Researcher: The target is a ribosomal protein L9 domain-containing protein from a marine metagenome.

Target sequence: MVEVARGYARNYLVPQGLAVEAGSGMTAQAEAMQRKRALQAAADKTEAEESAARLEGLVVQVAAKASEAGRLFGSVGVVEVVSALVDQFGLEVDRGQVSGDPVKDLGTHGFTVRLHPEVDLQVSVEVQAEE

Starting nanobody, numbered sequentially: EVQLVESGGGLVQPGGSLRLSCAASGRPLSRFNNGWFRQAPGQEREFVALIYVNPSVTDYSDSAKGRFTISRDNAKNTVYLQMNSLKPEDTGVYFCAAGYFSPGGKYYWGQGTQVTVSS

Backbone model:
């Protein structure tokens, strides 16, 4: 078990307590602004990594109508996965952050969730028959 | 929005038990992941326990695993932390939280309840 627990606390608490020392001269404000953006980007990546570690191995449950052979009458795609992630795990993402081929059969299928440009989460989607 | 009020803290001897409660108003806790965090003086706030929107899924810090149990009662809009086998190192202010996994997302916090474990 990695230190998944600390990611949740950091996701709520914006990184604070950073001392920013401005240089002298006209570029000091530009340099301070760049340091602030770099610190925020590092914090965002760290939050995403901690979220990914906590959510490692999660299985999303989706019910769909299927034939006796297990073929879906429709398909399960990104829209259904996004909705299930919020409803089951409180993971709020946009459709553009989720990738995977539309699923046409019952069983376990893989989708990828991009939490950050450098952080992906692999998600298993279990499609079960509904009556 | 959401207001969270913790209760159930107090002074307890090592090996004892406490049950913390976090009552919510405004919005249903069932729509959020809910967690407990704690902070000792001079230390960073640390994760203790989490229950997901799907309440069958829970997570615990290494120090809490096996001793603490998080649960949620949707009818009472309340999340609980049952703490057993308490140790002096569990001393701190315990905060309830509600929110989502979302970079930059907003989490709601209670004001905290003091837990002191000493002989």
């Amino acid at each position: 078990m990695v230190e998944v627990a600390r990611g949740y606390a950091r996701n709520y608490l914006v990184p604070q307590g950073l001392a920013v020392e401005a240089g002298s001269g006209m570029t000091a404000q530009a340099e301070a602004m760049q340091r602030k953006r770099a610190l925020q980007a590092a914090a965002d990546k760290t939050e995403a990594e901690e979220s990914a570690a906590r959510l490692e191995g999660l299985v999303v449950q989706v019910a769909a109508k299927a034939s006796e052979a297990g073929r879906l009458f429709g398909s399960v795609g990104v829209v259904e996965v996004v909705s299930a992630l919020v409803d089951q795990f409180g993971l709020e993402v946009d459709r553009g952050q989720v990738s995977g081929d539309p699923v046409k059969d019952l069983g376990t299928h893989g989708f990828t969730v991009r939490l950050h440009p450098e952080v992906d989460l692999q998600v298993s989607v279990e499609v079960q028959a509904e009556e | 929005e959401v207001q969270l009020v913790e209760s159930g803290g107090g002074l307890v001897q090592p090996g004892g038990s406490l049950r913390l409660s976090c009552a919510a108003s405004g919005r249903p806790l069932s729509r959020f992941n809910n967690g407990w965090f704690r902070q000792a003086p001079g230390q960073e706030r640390e994760f203790v326990a989490l229950i997901y929107v799907n309440p069958s899924v829970t997570d615990y810090s290494d120090s809490a695993k096996g001793r603490f149990t998080i649960s949620r009662d949707n009818a009472k809009n309340t999340v609980y932390l049952q703490m057993n086998s308490l140790k002096p190192e569990d001393t701190g202010v315990y905060f309830c939280a509600a929110g989502y996994f979302s970079p930059g997302g907003k989490y709601y916090w209670g004001q905290g309840t003091q837990v002191t474990v000493s002989s």

Modeller: Every structure and outcome here is a computed prediction, not a measurement.

Researcher: Is Y52L/F101I bad news for binding?

Modeller: Yes, predicted binding suffers badly. Y52 in CDR2 rests against target L55 and F89. F101 in CDR3 contacts target Y8, R54, L55 and L91, and forms backbone hydrogen bonds with G90 and E92. The mutant has no reliable placement; smaller aliphatic side chains may underfill both sites.

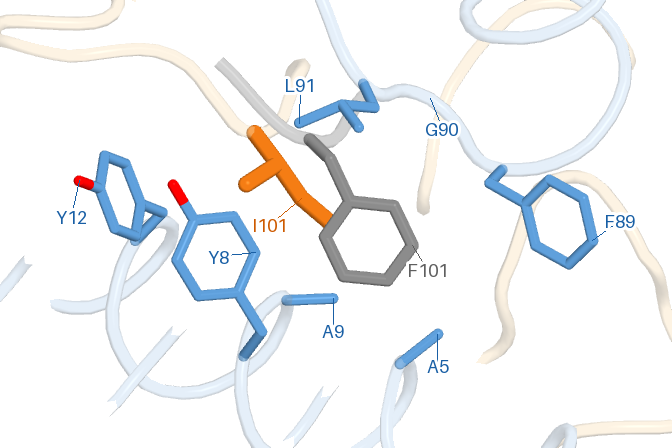
F101I near target Y8, F89 and L91, with the old side chain gray, the new orange and target residues blue. These views use one predicted model apiece and draw its polar contacts as dashes; the text counts only contacts that most of the models share.

Researcher: Would F101V/G104K bind any differently from the current lead, our starting design?

Modeller: Yes, more weakly, by prediction. Valine shortens F101's reach, while lysine adds bulk where CDR3's G104 grazes target E47. With the docking uncertain, neither swap can be singled out.

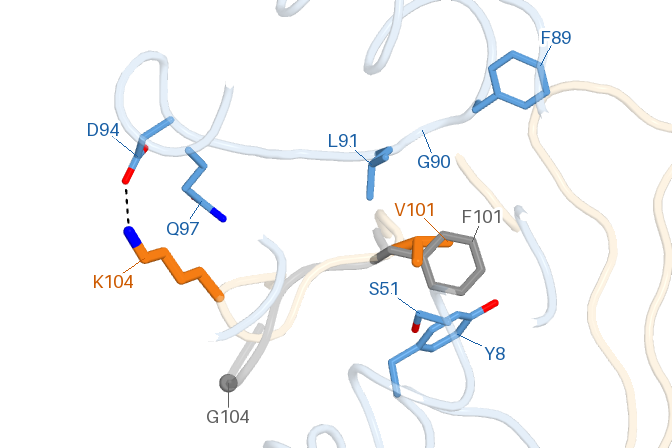
F101V/G104K near target Y8, S51 and L91.

Researcher: Will Y52L/G104S engage the target more strongly?

Modeller: No, less strongly in the model, with no dependable pose. Leucine removes the ring beside target L55 and F89, and serine may restrict a loop that glycine keeps flexible.

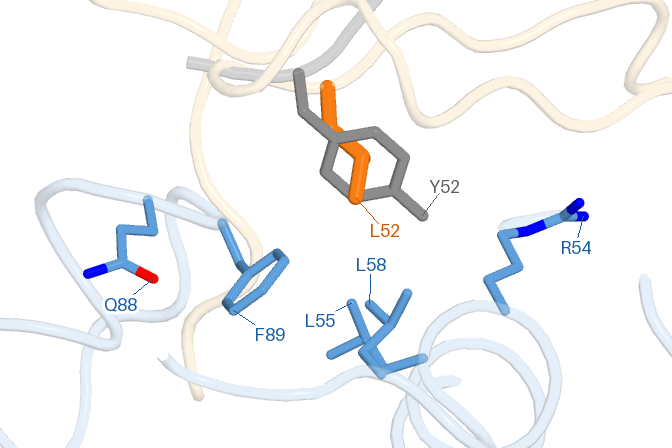
Y52L near target L55, L58 and F89.

Researcher: How does P28T/Y107S fare against the current lead?

Modeller: Far worse, as computed, and its position is unclear. P28 in CDR1 makes no lasting contact, but CDR3's Y107 lies against target N11 and Y12, which serine probably cannot reach.

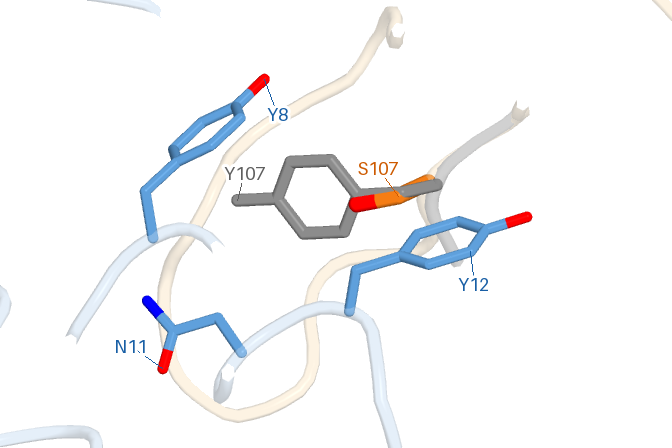
Y107S laid onto the earlier pose, near target N11 and Y12.

Researcher: Is Y107S/Y108E a stronger or weaker binder?

Modeller: Much weaker, the model predicts, again without settling on a pose. Y108 in CDR3 has no stable contact to lose. The recurring Y107S is a suspect, though it never appears alone.

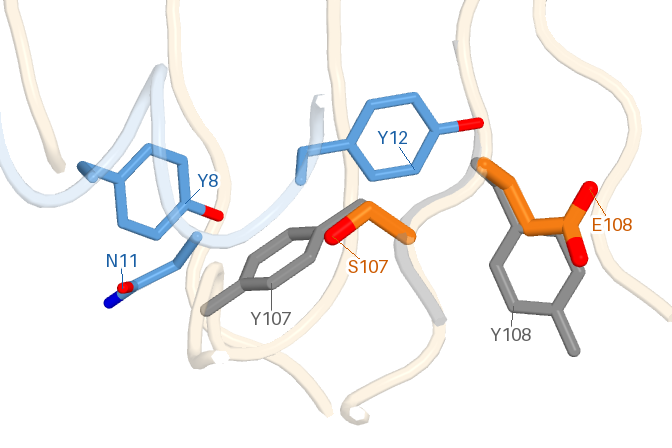
Y107S/Y108E laid onto the earlier pose, near target Y8, N11 and Y12.

Researcher: Does L50F/F101I spell trouble?

Modeller: Yes, modelled binding falls and the docking is unresolved. CDR2's L50, touching target Y8 and R54, grows while F101 shrinks. A new ring at 50 apparently cannot replace the one at 101.

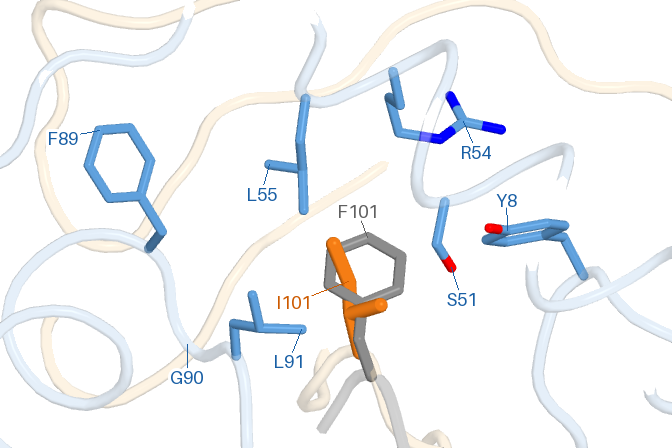
F101I near target R54, L55 and L91.

Researcher: Would L50V/F101N change the binding?

Modeller: Yes, it is predicted to be far weaker, with no trustworthy arrangement. Valine offers target Y8 and R54 less surface, and polar asparagine seems a poor partner for target L55 and L91.

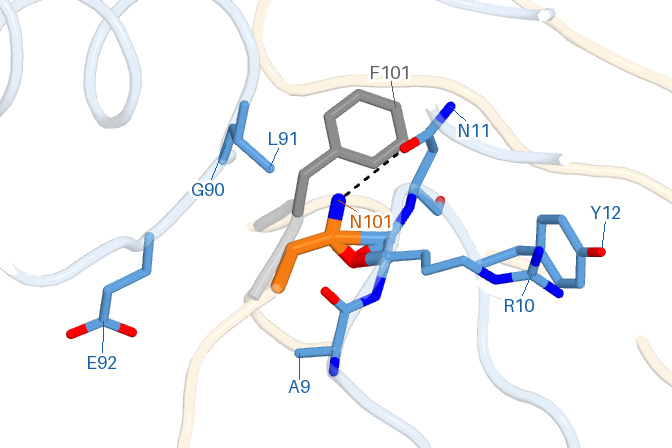
F101N near target G90, L91 and E92.

Researcher: Will A97W/K106Y strengthen the hold?

Modeller: No, the expected hold is weaker and the pose doubtful. Neither CDR3 residue steadily touches the target beforehand, so contacts don't explain it.

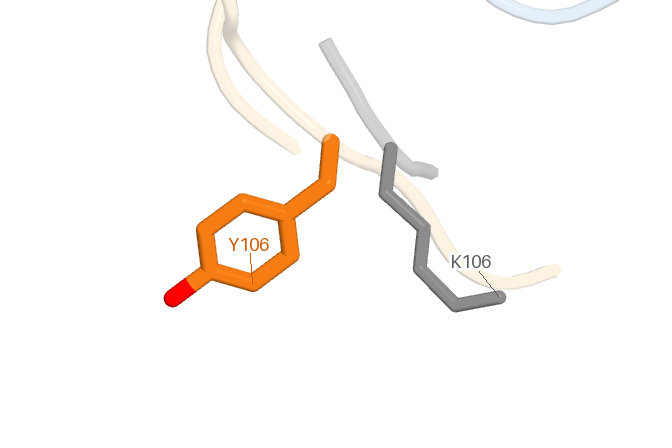
K106Y laid onto the earlier pose, with no target residue close enough to draw.

Researcher: How does Y100R/Y108D compare?

Modeller: It fares better in the prediction and becomes the current lead. Y100 in CDR3 lies against target G90 and E92. In a shifted pose, arginine keeps both contacts, reaches V86 and forms a salt bridge with E92. D108, like Y108, makes no lasting contact, so charge pairing at 100 is the likelier, though unproven, cause.

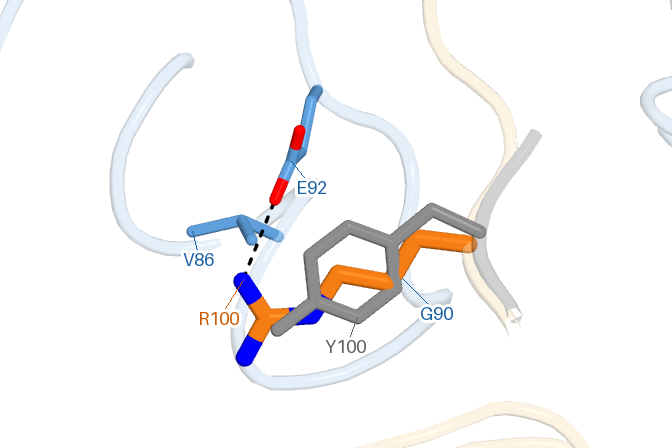
Y100R near target V86, G90 and E92.

Researcher: Is Y52Q/G105N stronger or weaker than this new lead?

Modeller: Far weaker, by prediction, and not reliably placed. Glutamine puts a polar amide where a ring meets hydrophobic target L55 and F89. CDR3's G105 has no steady contact, though replacing it could alter the loop.

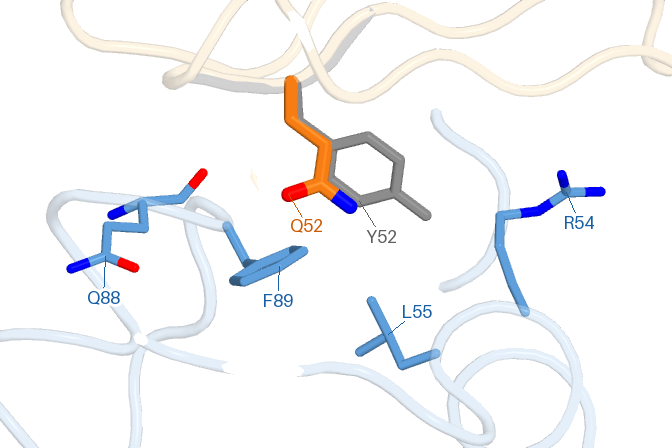
Y52Q laid onto the earlier pose, near target L55 and F89.

Researcher: Is R100I/Y107S bad news?

Modeller: Yes, computed binding drops sharply, leaving the pose uncertain. Isoleucine cannot form R100's salt bridge with target E92. Y107 no longer contacts the target consistently in this lead, but might still support CDR3.

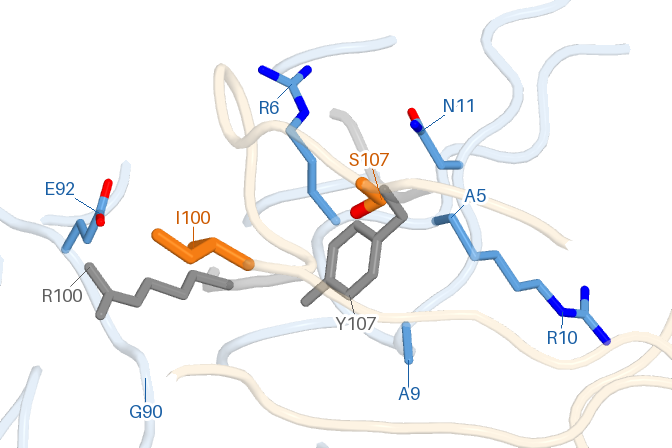
R100I/Y107S laid onto the earlier pose, near target R10, G90 and E92.

Researcher: Would D59E/Y107E bind any differently?

Modeller: Yes, far more weakly in the model, with no convincing placement. D59 in CDR2 forms a salt bridge with target R54. Glutamate keeps the charge but may be too long; equally, losing Y107's ring could be responsible.

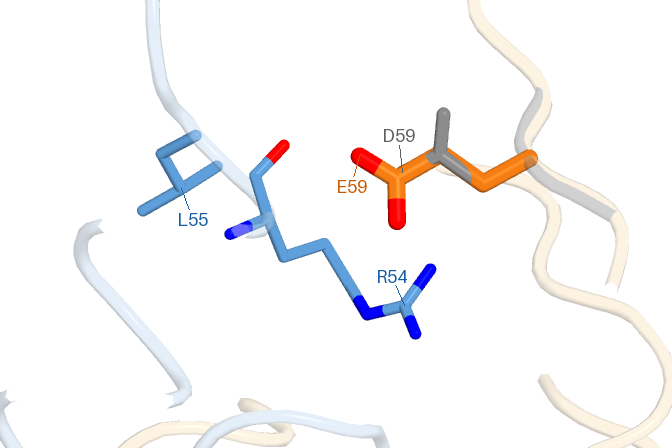
D59E laid onto the earlier pose, near target R54 and L55.

Researcher: Will N33L/L50T engage more strongly?

Modeller: No, much less strongly, as predicted, and the docking is unclear. CDR1's N33 hydrogen-bonds to the backbone of target F89, which a leucine side chain cannot do. Threonine also shortens the side chain meeting target R54.

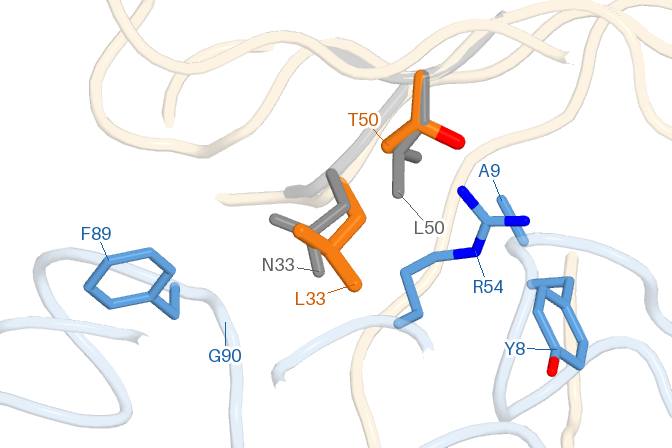
N33L/L50T laid onto the earlier pose, near target R54 and F89.

Researcher: How does R31T/L50F fare?

Modeller: Better, by prediction, so both swaps carry forward. Position 31 in CDR1 has no steady contact either way, and F50 lacks L50's consistent contact with target R54. Elsewhere, binder Y52 trades target L55 for L58 and hydrogen-bonds to R54's backbone, while binder R100 loses target V86. The benefit may therefore be indirect.

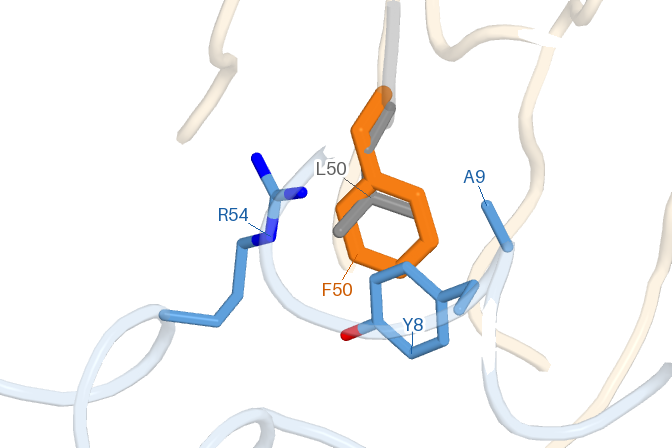
L50F near target Y8, A9 and R54.

Researcher: Is Y52W/K106Q stronger or weaker?

Modeller: Far weaker, according to the model. Tryptophan keeps target R54, L58 and F89 and adds L55, but loses the hydrogen bond to R54's backbone. The pose shifts, parting binder F47 from target R54 and binder V57 from target F89. Position 106 still makes no steady contact, so the larger ring may be crowding the site.

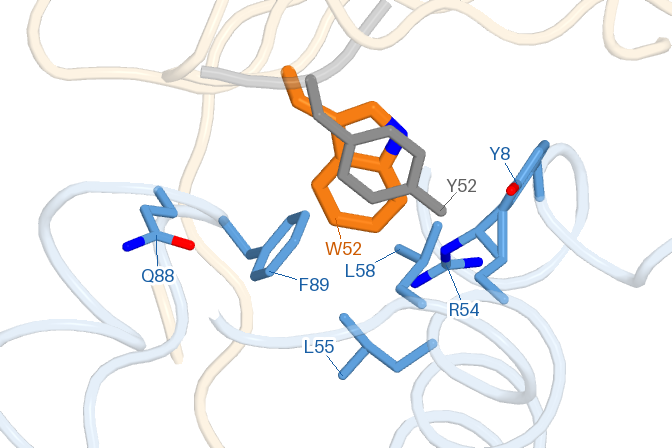
Y52W near target R54, L55, L58 and F89.

Researcher: Is Y52F/D108Y bad news?

Modeller: No, good news: predicted binding rises, making this the current lead. The pose shifts, and phenylalanine gives up the hydrogen bond while keeping target R54, L58 and F89 and adding L55. Those are tryptophan's partners too, suggesting that fit matters more than added contact. The restored Y108 has no lasting contact, but could contribute.

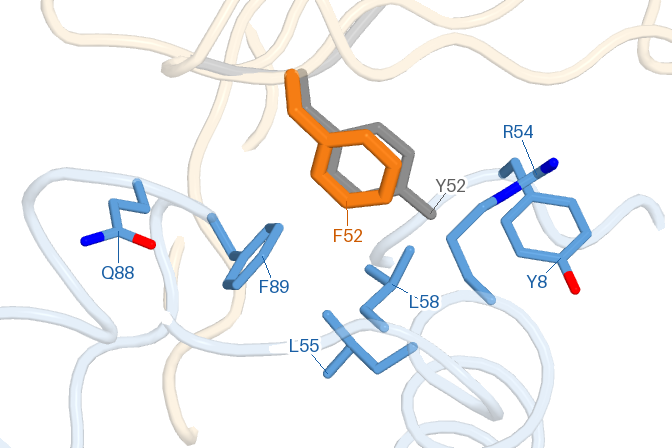
Y52F near target R54, L55, L58 and F89.

Researcher: Would F52W/R100F bind differently?

Modeller: Yes, much more weakly, as computed, with no credible pose. Tryptophan may again crowd the site by target L55 and L58, while F100 has no charge to pair with target E92.

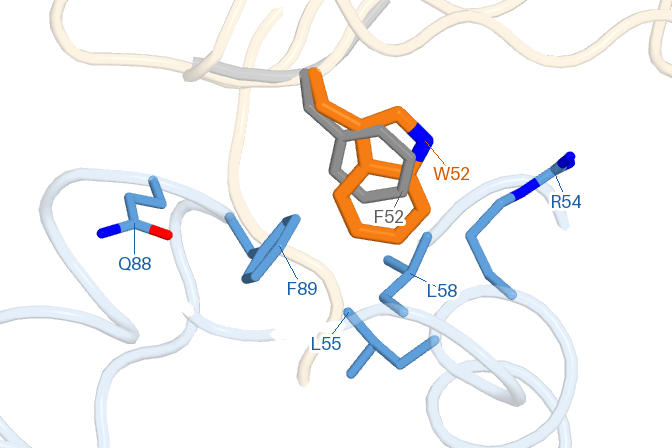
F52W laid onto the earlier pose, near target L55, L58 and F89.

Researcher: Will F50L/F52Y engage more strongly?

Modeller: No, modelled binding is weaker. In this lead F50 does touch target R54, as does its replacement. But the pose shifts, and Y52 keeps only target L55 and F89, losing R54 and L58. The two phenylalanines may work together.

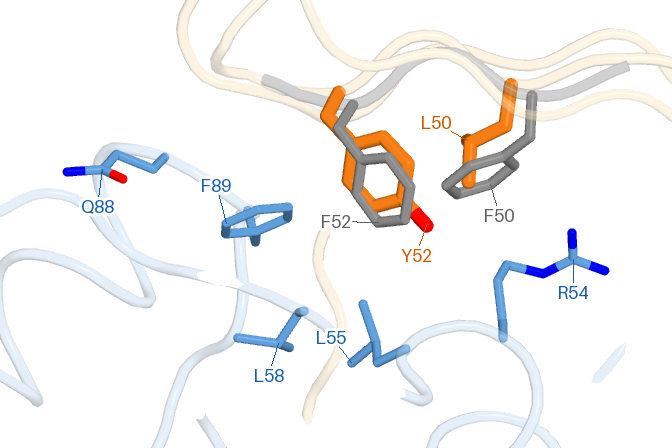
F50L/F52Y near target R54, L55, L58 and F89.

Researcher: Which design comes out best overall?

Modeller: The one carrying R31T/L50F/Y52F/Y100R. It is predicted to bind far better than the start, with moderate confidence in the interface.

Final sequence: EVQLVESGGGLVQPGGSLRLSCAASGRPLSTFNNGWFRQAPGQEREFVAFIFVNPSVTDYSDSAKGRFTISRDNAKNTVYLQMNSLKPEDTGVYFCAAGRFSPGGKYYWGQGTQVTVSS

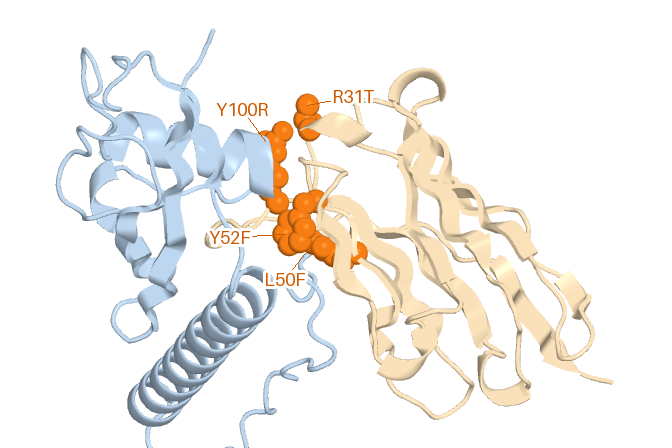
The final complex, with the target pale blue, the binder pale orange and side chains differing from the start as orange spheres.

Researcher: What does this target want from a binder?

Modeller: The predictions favor phenylalanine at binder 52, against target R54, L55, L58 and F89, and at 101, against target S51, R54, L55 and L91, with backbone bonds to G90 and E92. They favor opposite charges alongside: binder D59 for target R54 and binder R100 for target E92. Binder F47 and F50 also meet target R54, while binder N33 and N54 hydrogen-bond to the backbone of target F89 and Q88, respectively.

They disfavor smaller side chains at 101, leucine, glutamine or tryptophan at 52, giving up R100's charge, and replacing Y107. Since every mutant pairs two swaps, each preference remains an inference.